How does a small helical protein grip a surface made mostly of loops? The site on this target, a cupin domain-containing protein from Gammaproteobacteria, mixes exposed backbone and charged side chains with prolines and a tryptophan. A binder must cover the greasy parts while replacing the hydrogen bonds that the polar parts would otherwise make with water.

The target's sequence is: MLGTPEDLEWGPVASMGEGAQMANIEGTLSEGAPFTFRLKLEDGYEIKPHTHPAYERVTVLEGTLHFAQGEEFNRDETQKLPVGGYAIMSPGDAMYGYAEGETMIQLHGEGPWGIEYINEEDDPRN

The starting binder, 88 residues long, is: MSFEEYVLEIIRRIIENYPGLSIRTLKAFVSDDLSQYLNQKRRQGRREVSEEELREVVRRGREIVERYRPEIERRFAERRRERARERR

Predicted complex (target, then binder):
């Protein structure tokens, strides 16, 4: 399958609420199979401490992602990931971060994919 | 496939792969899949998805999880036992 950025269709994503959108590329998020999608985050969007059920591989395509491993949100502990930056999260690893400028990342892995927040009050799906 | 059938299929896949999850977390993962589902459905109709539409679809999905809670909990337990035997 081949595509260009103009082929992407953006929409809301329940786990992240306002300020985030997703565009599907490959796979179904509930399946134990390969997935690929993109997230677009507005400036200042905070990704609260969370885990994933499976490996998640992130590449920064636009903007800047500040990211850290840990269960407690702390901007001062984040590492700056500019365009070309990457992160690989193992199942159960707790991560968090924030966007500097409008930021786009691509996510890839073997499903299922989902966000489990460390703190229930951070979950916009509640 | 009906919406309810689609949600039940999501539930089945998650139980199969992650039988240790709580019902709260299951609802969360169902919600994420439904974001993808709704976007795909509206694309076929050439319409954008609103946050309001997503909230309604998510609400419906979470209600289905609750409707089947006893069966879901039983299936989680059965799947956890199956995995334990497979590790021997």
């Amino acid at each position: 399958m081949l595509g260009t950025p103009e082929d992407l269709e953006w929409g809301p994503v329940a786990s992240m609420g306002e300020g985030a959108q997703m565009a599907n590329i490959e796979g179904t998020l509930s399946e134990g199979a390969p997935f690929t999608f993109r997230l677009k985050l507005e400036d200042g969007y905070e990704i609260k401490p969370h885990t994933h059920p499976a490996y998640e591989r992130v590449t920064v395509l636009e903007g800047t992602l500040h990211f850290a491993q840990g269960e407690e949100f702390n901007r001062d502990e984040t590492q700056k990931l500019p365009v070309g930056g990457y992160a690989i999260m193992s199942p159960g690893d707790a991560m968090y971060g924030y966007a500097e400028g409008e930021t786009m990342i691509q996510l890839h892995g073997e499903g299922p994919w989902g966000i489990e927040y460390i703190n229930e009050e951070d979950d916009p799906r509640n | 496939m009906s919406f309810e059938e689609y949600v039940l299929e999501i539930i089945r896949r998650i139980i199969e792969n992650y039988p240790g999850l709580s019902i709260r977390t299951l609802k969360a993962f169902v919600s994420d899949d439904l974001s993808q589902y709704l976007n795909q459905k509206r694309r076929q109709g050439r319409r954008e998805v609103s946050e309001e539409e997503l909230r309604e679809v998510v609400r419906r999905g979470r209600e289905i999880v609750e409707r089947y809670r006893p069966e879901i909990e039983r299936r989680f337990a059965e799947r956890r036992r199956e995995r334990a035997r497979e590790r021997r």

Every structure and outcome here comes from a model's prediction, not from an experiment. Each mutant carries edits to the binder and is compared with the template, the best design up to that point.

How should Asn17→Val/Leu54→Ile rank against the template in predicted binding? Below it. In the template, Leu54 of the third helix rests on the target's Pro12, Val13 and Ala14, while Asn17 of the first only grazes target Gly32. Both replacements branch close to the backbone, which may suit these helices less well, but the mutant has no reliable pose in which to check.

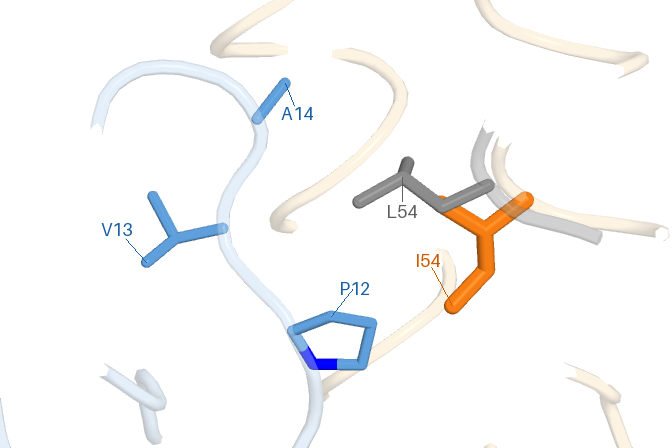
Leu54→Ile, overlaid on the template's pose near Pro12, Val13 and Ala14, with the old side chain gray, the new one orange and target residues blue. In every panel, a dashed line is a polar contact in that particular model; the text counts only contacts that most of the models share.

Does Asp32→Ser/Arg43→Lys improve on the template's modelled binding? No, it declines. Both positions lie in the second helix. Asp32 hydrogen-bonds to the target's Ser15, packs against its Trp113 and forms a salt bridge with its Arg125; Arg43 pairs with target Glu9. Serine cannot make a salt bridge, a plausible cost, though the mutant's placement is uncertain and neither edit is tested alone.

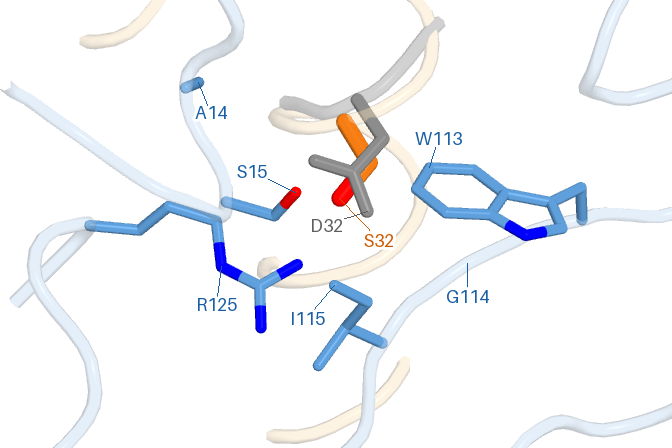
Asp32→Ser, overlaid on the template's pose near target Ser15, Trp113 and Arg125.

Does Ser35→Glu/Val49→Leu do anything to predicted binding? Yes, it weakens it. Ser35, in the second helix, hydrogen-bonds to the backbone of target Ala14, and Val49, in a loop, leans on target Pro12. Glutamate is larger and lacks serine's hydroxyl donor, so it may fit poorly against that backbone. With no dependable model of the complex, this remains a guess.

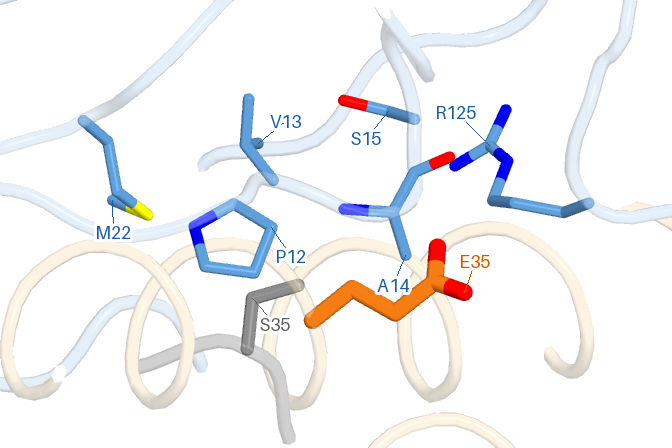
Ser35→Glu, overlaid on the template's pose near target Val13, Ala14 and Ser15.

Suppose the binder takes Ile10→Tyr/Arg62→Lys. Is that a predicted upgrade? No, a downgrade. Ile10, in the first helix, packs against target Ser30, and Arg62, in the third, just brushes target Arg125 and Asn126. A tyrosine ring might crowd Ser30, but the mutant cannot be placed with confidence and the cause stays open.

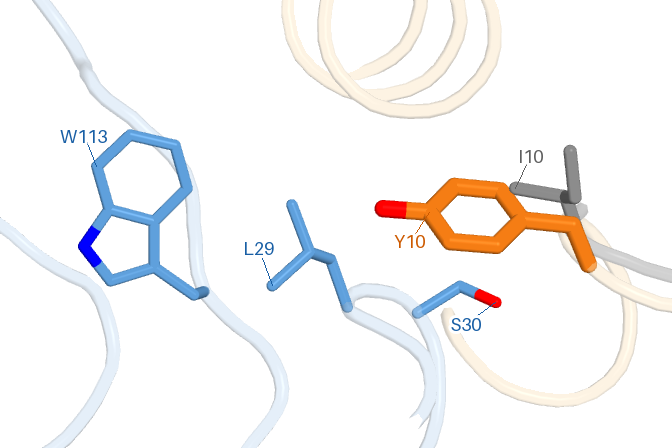
Ile10→Tyr, overlaid on the template's pose near target Leu29, Ser30 and Trp113.

Which is expected to bind more tightly, Arg24→Lys/Ala28→Ile or the template? The template. In the second helix, Arg24 forms a salt bridge with target Glu120, and Ala28 nestles against target Arg125, hydrogen-bonding to it through the backbone. Lysine keeps the charge with fewer hydrogen-bond donors, and isoleucine adds bulk at a close approach. Either could matter, and no trustworthy pose emerges to settle it.

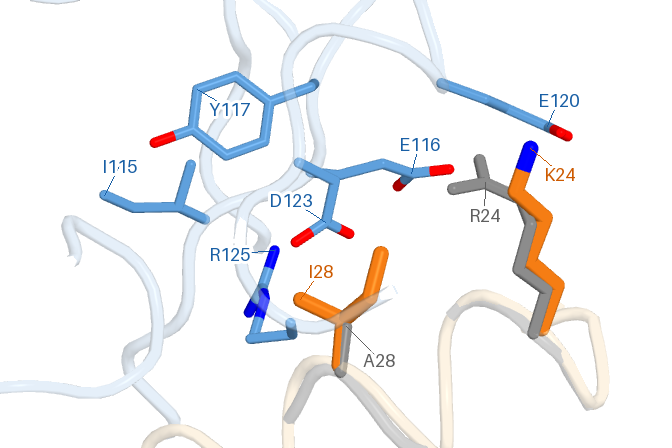
Arg24→Lys/Ala28→Ile, overlaid on the template's pose near target Glu116, Glu120 and Arg125.

Where does Phe29→Ile rank against the template in modelled binding? Far above it, and this mutant becomes the template. In the middle of the second helix, phenylalanine packs on the target's Pro53 and Gly114; isoleucine keeps Pro53 and trades Gly114 for Ser30 and Pro112. Nearby, binder Ile14 reaches target Pro112, binder Thr25 shifts its packing from target Glu116 to Pro53, and binder Tyr18 moves from Pro53 to target Gly32. Ala28 gives up its backbone bond. The smaller side chain seems to let the helices settle better around the two prolines.

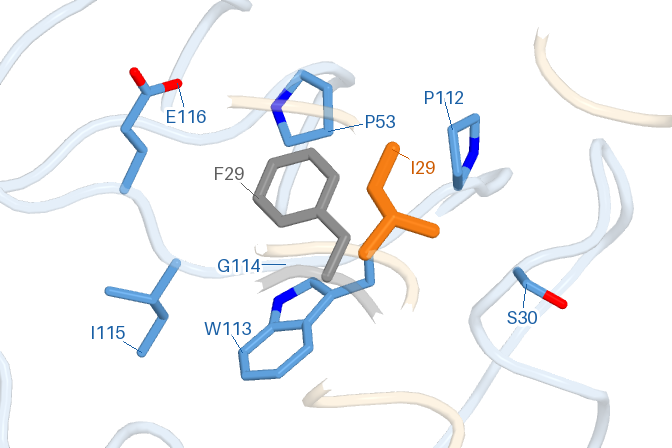
Phe29→Ile among target Ser30, Pro53, Pro112 and Gly114.

Is predicted binding better with Arg13→Lys/Val49→Leu than with the template? No, it is worse. Arg13, in the first helix, hydrogen-bonds to target Ser30 and packs on target Glu31. Lysine exchanges these contacts for a salt bridge with Glu31, while Leu49 touches target Pro12 just as valine does. An exposed ion pair may be poor compensation for the Ser30 bond, although the leucine could also contribute.

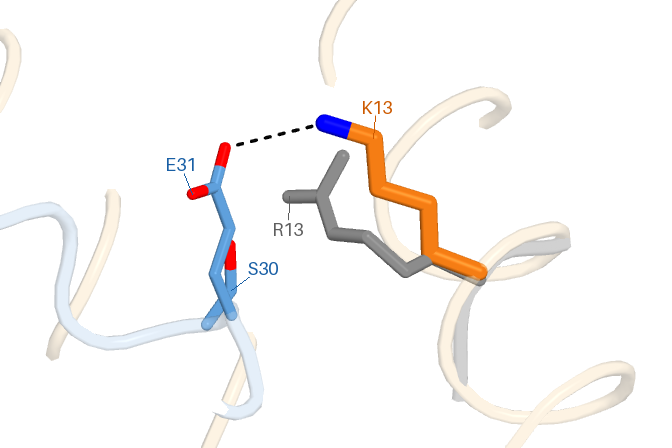
Arg13→Lys beside target Ser30 and Glu31.

Does Asp32→Glu/Val65→Ile make any difference to computed binding? Yes, it strengthens it, and both edits are carried forward. Glu32 keeps aspartate's links to the side chains of target Ser15 and Arg125 and to the backbone of target Ile115. It still packs on the target's Trp113 and Gly114 and now reaches its Leu29 too, though the bond to Ser15's backbone goes. Position 65, in the third helix, has no lasting target contact either way. The extra methylene at 32 probably adds packing while preserving charge, but the gain belongs to the pair.

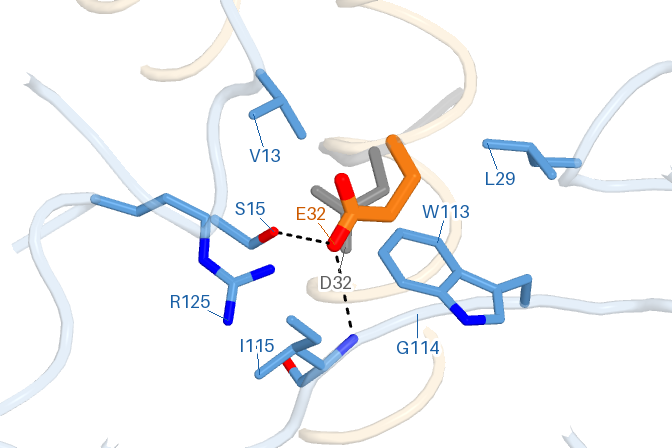
Asp32→Glu among target Ser15, Leu29, Trp113, Ile115 and Arg125.

Would swapping in Leu21→Ala/Glu32→Met be an upgrade for predicted binding? No, a step down. Methionine packs more widely, adding the target's Val13, Met22 and Ile115, but it forfeits glutamate's hydrogen bonds and salt bridge. Ala21, in a loop, loses leucine's faint touch on target Pro53. Extra nonpolar contact apparently fails to make up for the polar partners left behind, though the loop edit may share the cost.

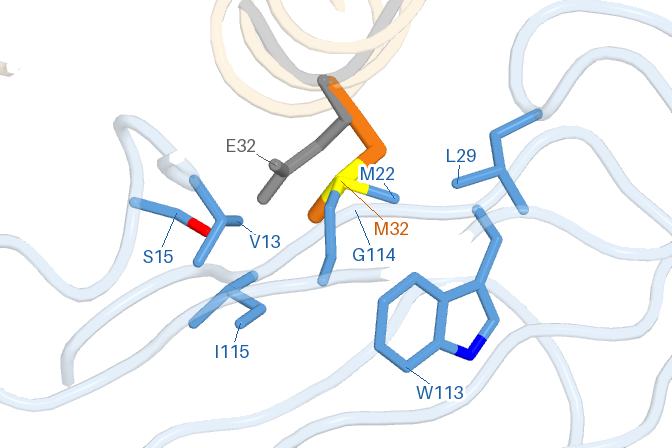
Glu32→Met among target Val13, Ser15, Met22, Leu29 and Trp113.

Between Ala28→Trp/Gln36→Met and the template, which is modelled to bind more tightly? The template, by a wide margin. Gln36, in the second helix, hydrogen-bonds to the target's Asn24 and to the backbone of its Gly27 and Leu29, a network methionine cannot reproduce. Tryptophan puts a large ring where Ala28 only skims target Ile115 and Arg125. Both are plausible liabilities, but the mutant has no convincing pose to separate them.

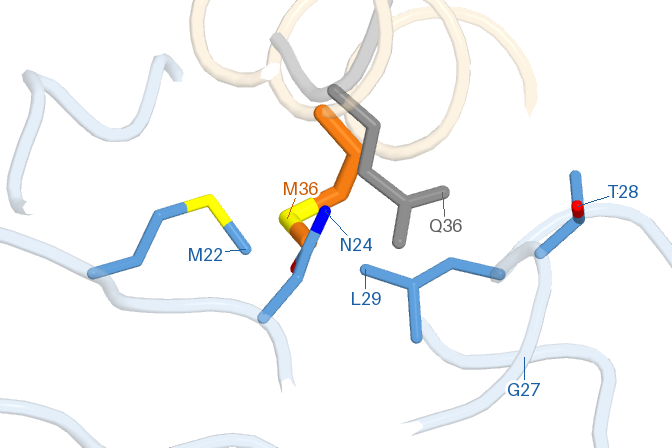
Gln36→Met, overlaid on the template's pose near target Asn24, Gly27 and Leu29.

How does Arg24→Trp/Glu32→Gln rank against the template in expected binding? Far below it. In this template, Arg24 forms a salt bridge with target Glu116 and hydrogen-bonds to the backbone of target Tyr117. Together the edits remove the charges behind two salt bridges, this one and Glu32's with target Arg125. That may explain the fall, though the new contacts cannot be reliably modelled.

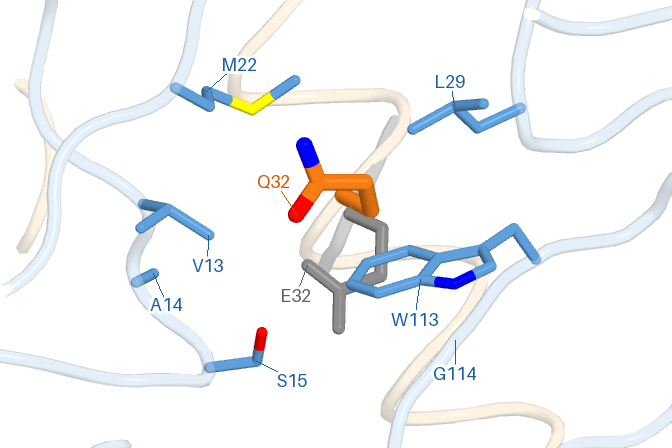
Glu32→Gln near target Ser15, Leu29, Trp113 and Gly114.

Has predicted binding improved over the template with Ile29→Phe/Glu32→Asp? No, it has declined sharply. Both positions return to their starting residues. Phenylalanine trades target Ser30 for Gly114, and the binder's Ile14 and Tyr18 lose their packing on target Pro112 and Gly32, respectively. Aspartate keeps the salt bridge but no longer reaches target Leu29. The result agrees with the earlier gains and suggests that fit matters even when charge is preserved.

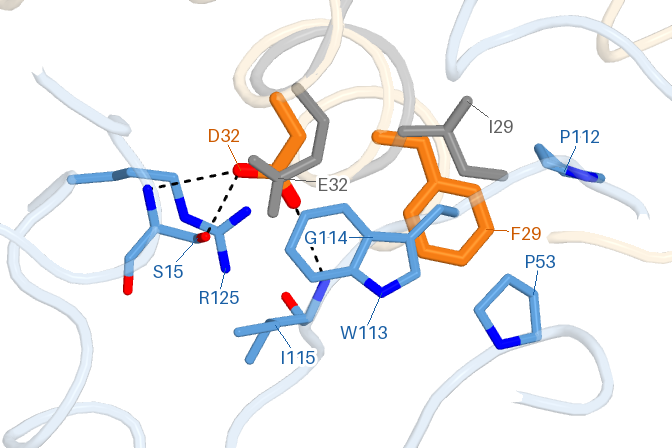
Ile29→Phe/Glu32→Asp among target Ser15, Pro53, Pro112, Trp113 and Arg125.

Does Ser35→Leu/Glu51→Lys affect modelled binding at all? Yes, it weakens it greatly. Leucine has no hydroxyl to offer the backbone of target Ala14, and lysine reverses the charge where Glu51, in the third helix, packs on the target's Gly17 and Glu18. The mutant's pose is unresolved. Both larger replacements for Ser35 appear in losing mutants, which hints at limited room, but each comes with a second edit.

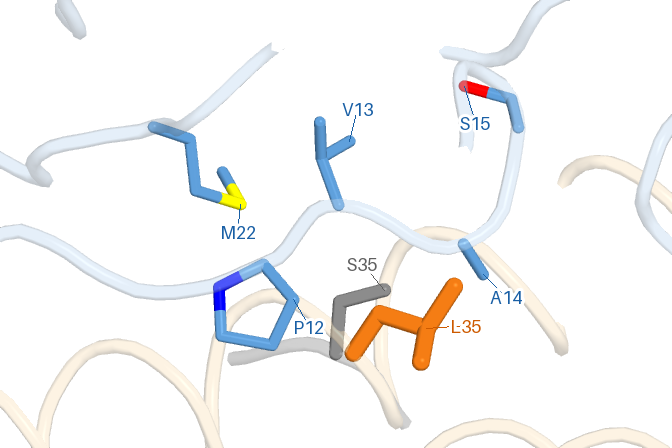
Ser35→Leu, overlaid on the template's pose near target Pro12, Val13, Ala14 and Ser15.

Suppose Arg13→His goes in alone. Is that an upgrade in the predictions? No, a downgrade. The shorter histidine loses arginine's hydrogen bond to target Ser30 and makes only glancing contact with the target's Ser30, Glu31 and Gly32. Binder Glu32 also loses its bond to the backbone of target Ile115. Since lysine misses Ser30 too, arginine's reach and hydrogen-bonding tip are probably what this position needs.

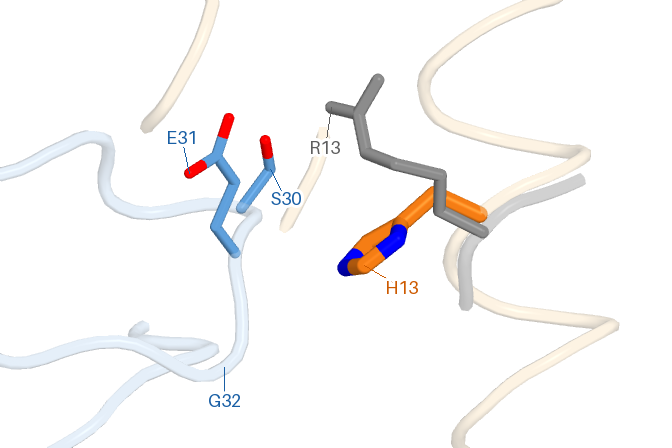
Arg13→His beside target Ser30, Glu31 and Gly32.

Compare Arg43→Ala/Arg47→Glu with the template: which has the tighter predicted binding? The mutant, which becomes the new template. Ala43 still packs against target Glu9 but gives up the salt bridge, and loop position 47 makes no consistent target contact before or after. Elsewhere, binder Thr25 replaces Arg24 in packing on target Glu116. These contacts do not explain the gain, and neither edit can be credited alone, but the Glu9 salt bridge appears dispensable.

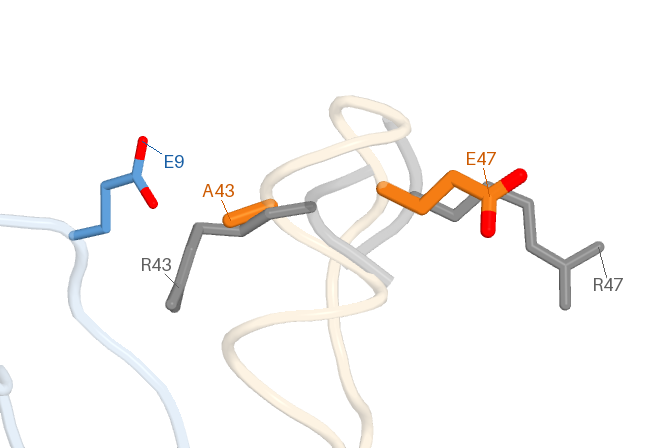
Arg43→Ala/Arg47→Glu, with target Glu9.

Where should Glu32→Asn be ranked against the template in computed binding? Far below it. Asparagine keeps a hydrogen bond to target Ser15 and packing on target Trp113, but loses the Arg125 salt bridge, the Ile115 backbone bond and contact with the target's Leu29 and Gly114. It is both shorter and neutral, so this single edit, read with the others at 32, suggests that length and negative charge both count.

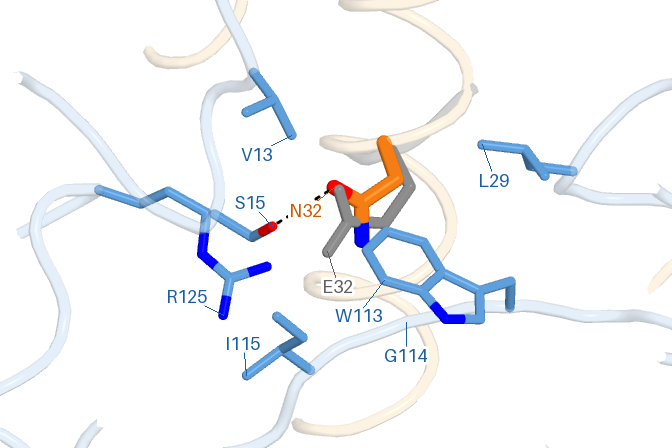
Glu32→Asn among target Ser15, Leu29, Trp113, Ile115 and Arg125.

The best design overall carries Phe29→Ile/Asp32→Glu/Arg43→Ala/Arg47→Glu/Val65→Ile. It is predicted to bind far better than the starting binder, and its interface is modelled with confidence.

Its sequence is: MSFEEYVLEIIRRIIENYPGLSIRTLKAIVSEDLSQYLNQKRAQGREEVSEEELREVVRRGREIIERYRPEIERRFAERRRERARERR

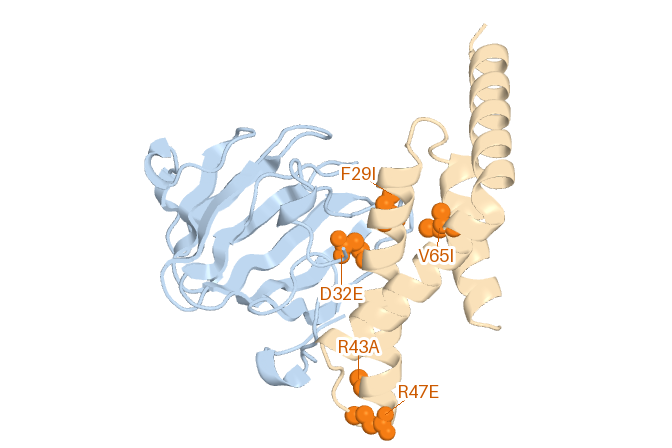
The final complex, with the target pale blue, the binder pale orange and the side chains that differ from the start as orange spheres.

What, then, does this target want from a binder? The predictions favor an interface centered on the second helix. Position 29 does better with compact, branched isoleucine than with phenylalanine against the target's Pro53 and Pro112. Position 32 does best with glutamate, long enough to pack on the target's Leu29 and Trp113 and able to bond with its Ser15, Ile115 and Arg125. In the first helix, position 13 favors arginine reaching target Ser30.

On the weaker evidence of paired edits, the predictions also favor keeping Arg24 by target Glu116, a small residue at 28, Ser35 and Gln36 bonded to the target's loop backbone, and Leu54 on its Pro12 to Ala14 stretch. They argue against neutralizing position 32, adding bulk at close approaches, or trading hydrogen bonds for nonpolar contact. Nor is every salt bridge worth pursuing: the one to target Glu31 comes with a predicted loss, and the best design does without the one to target Glu9.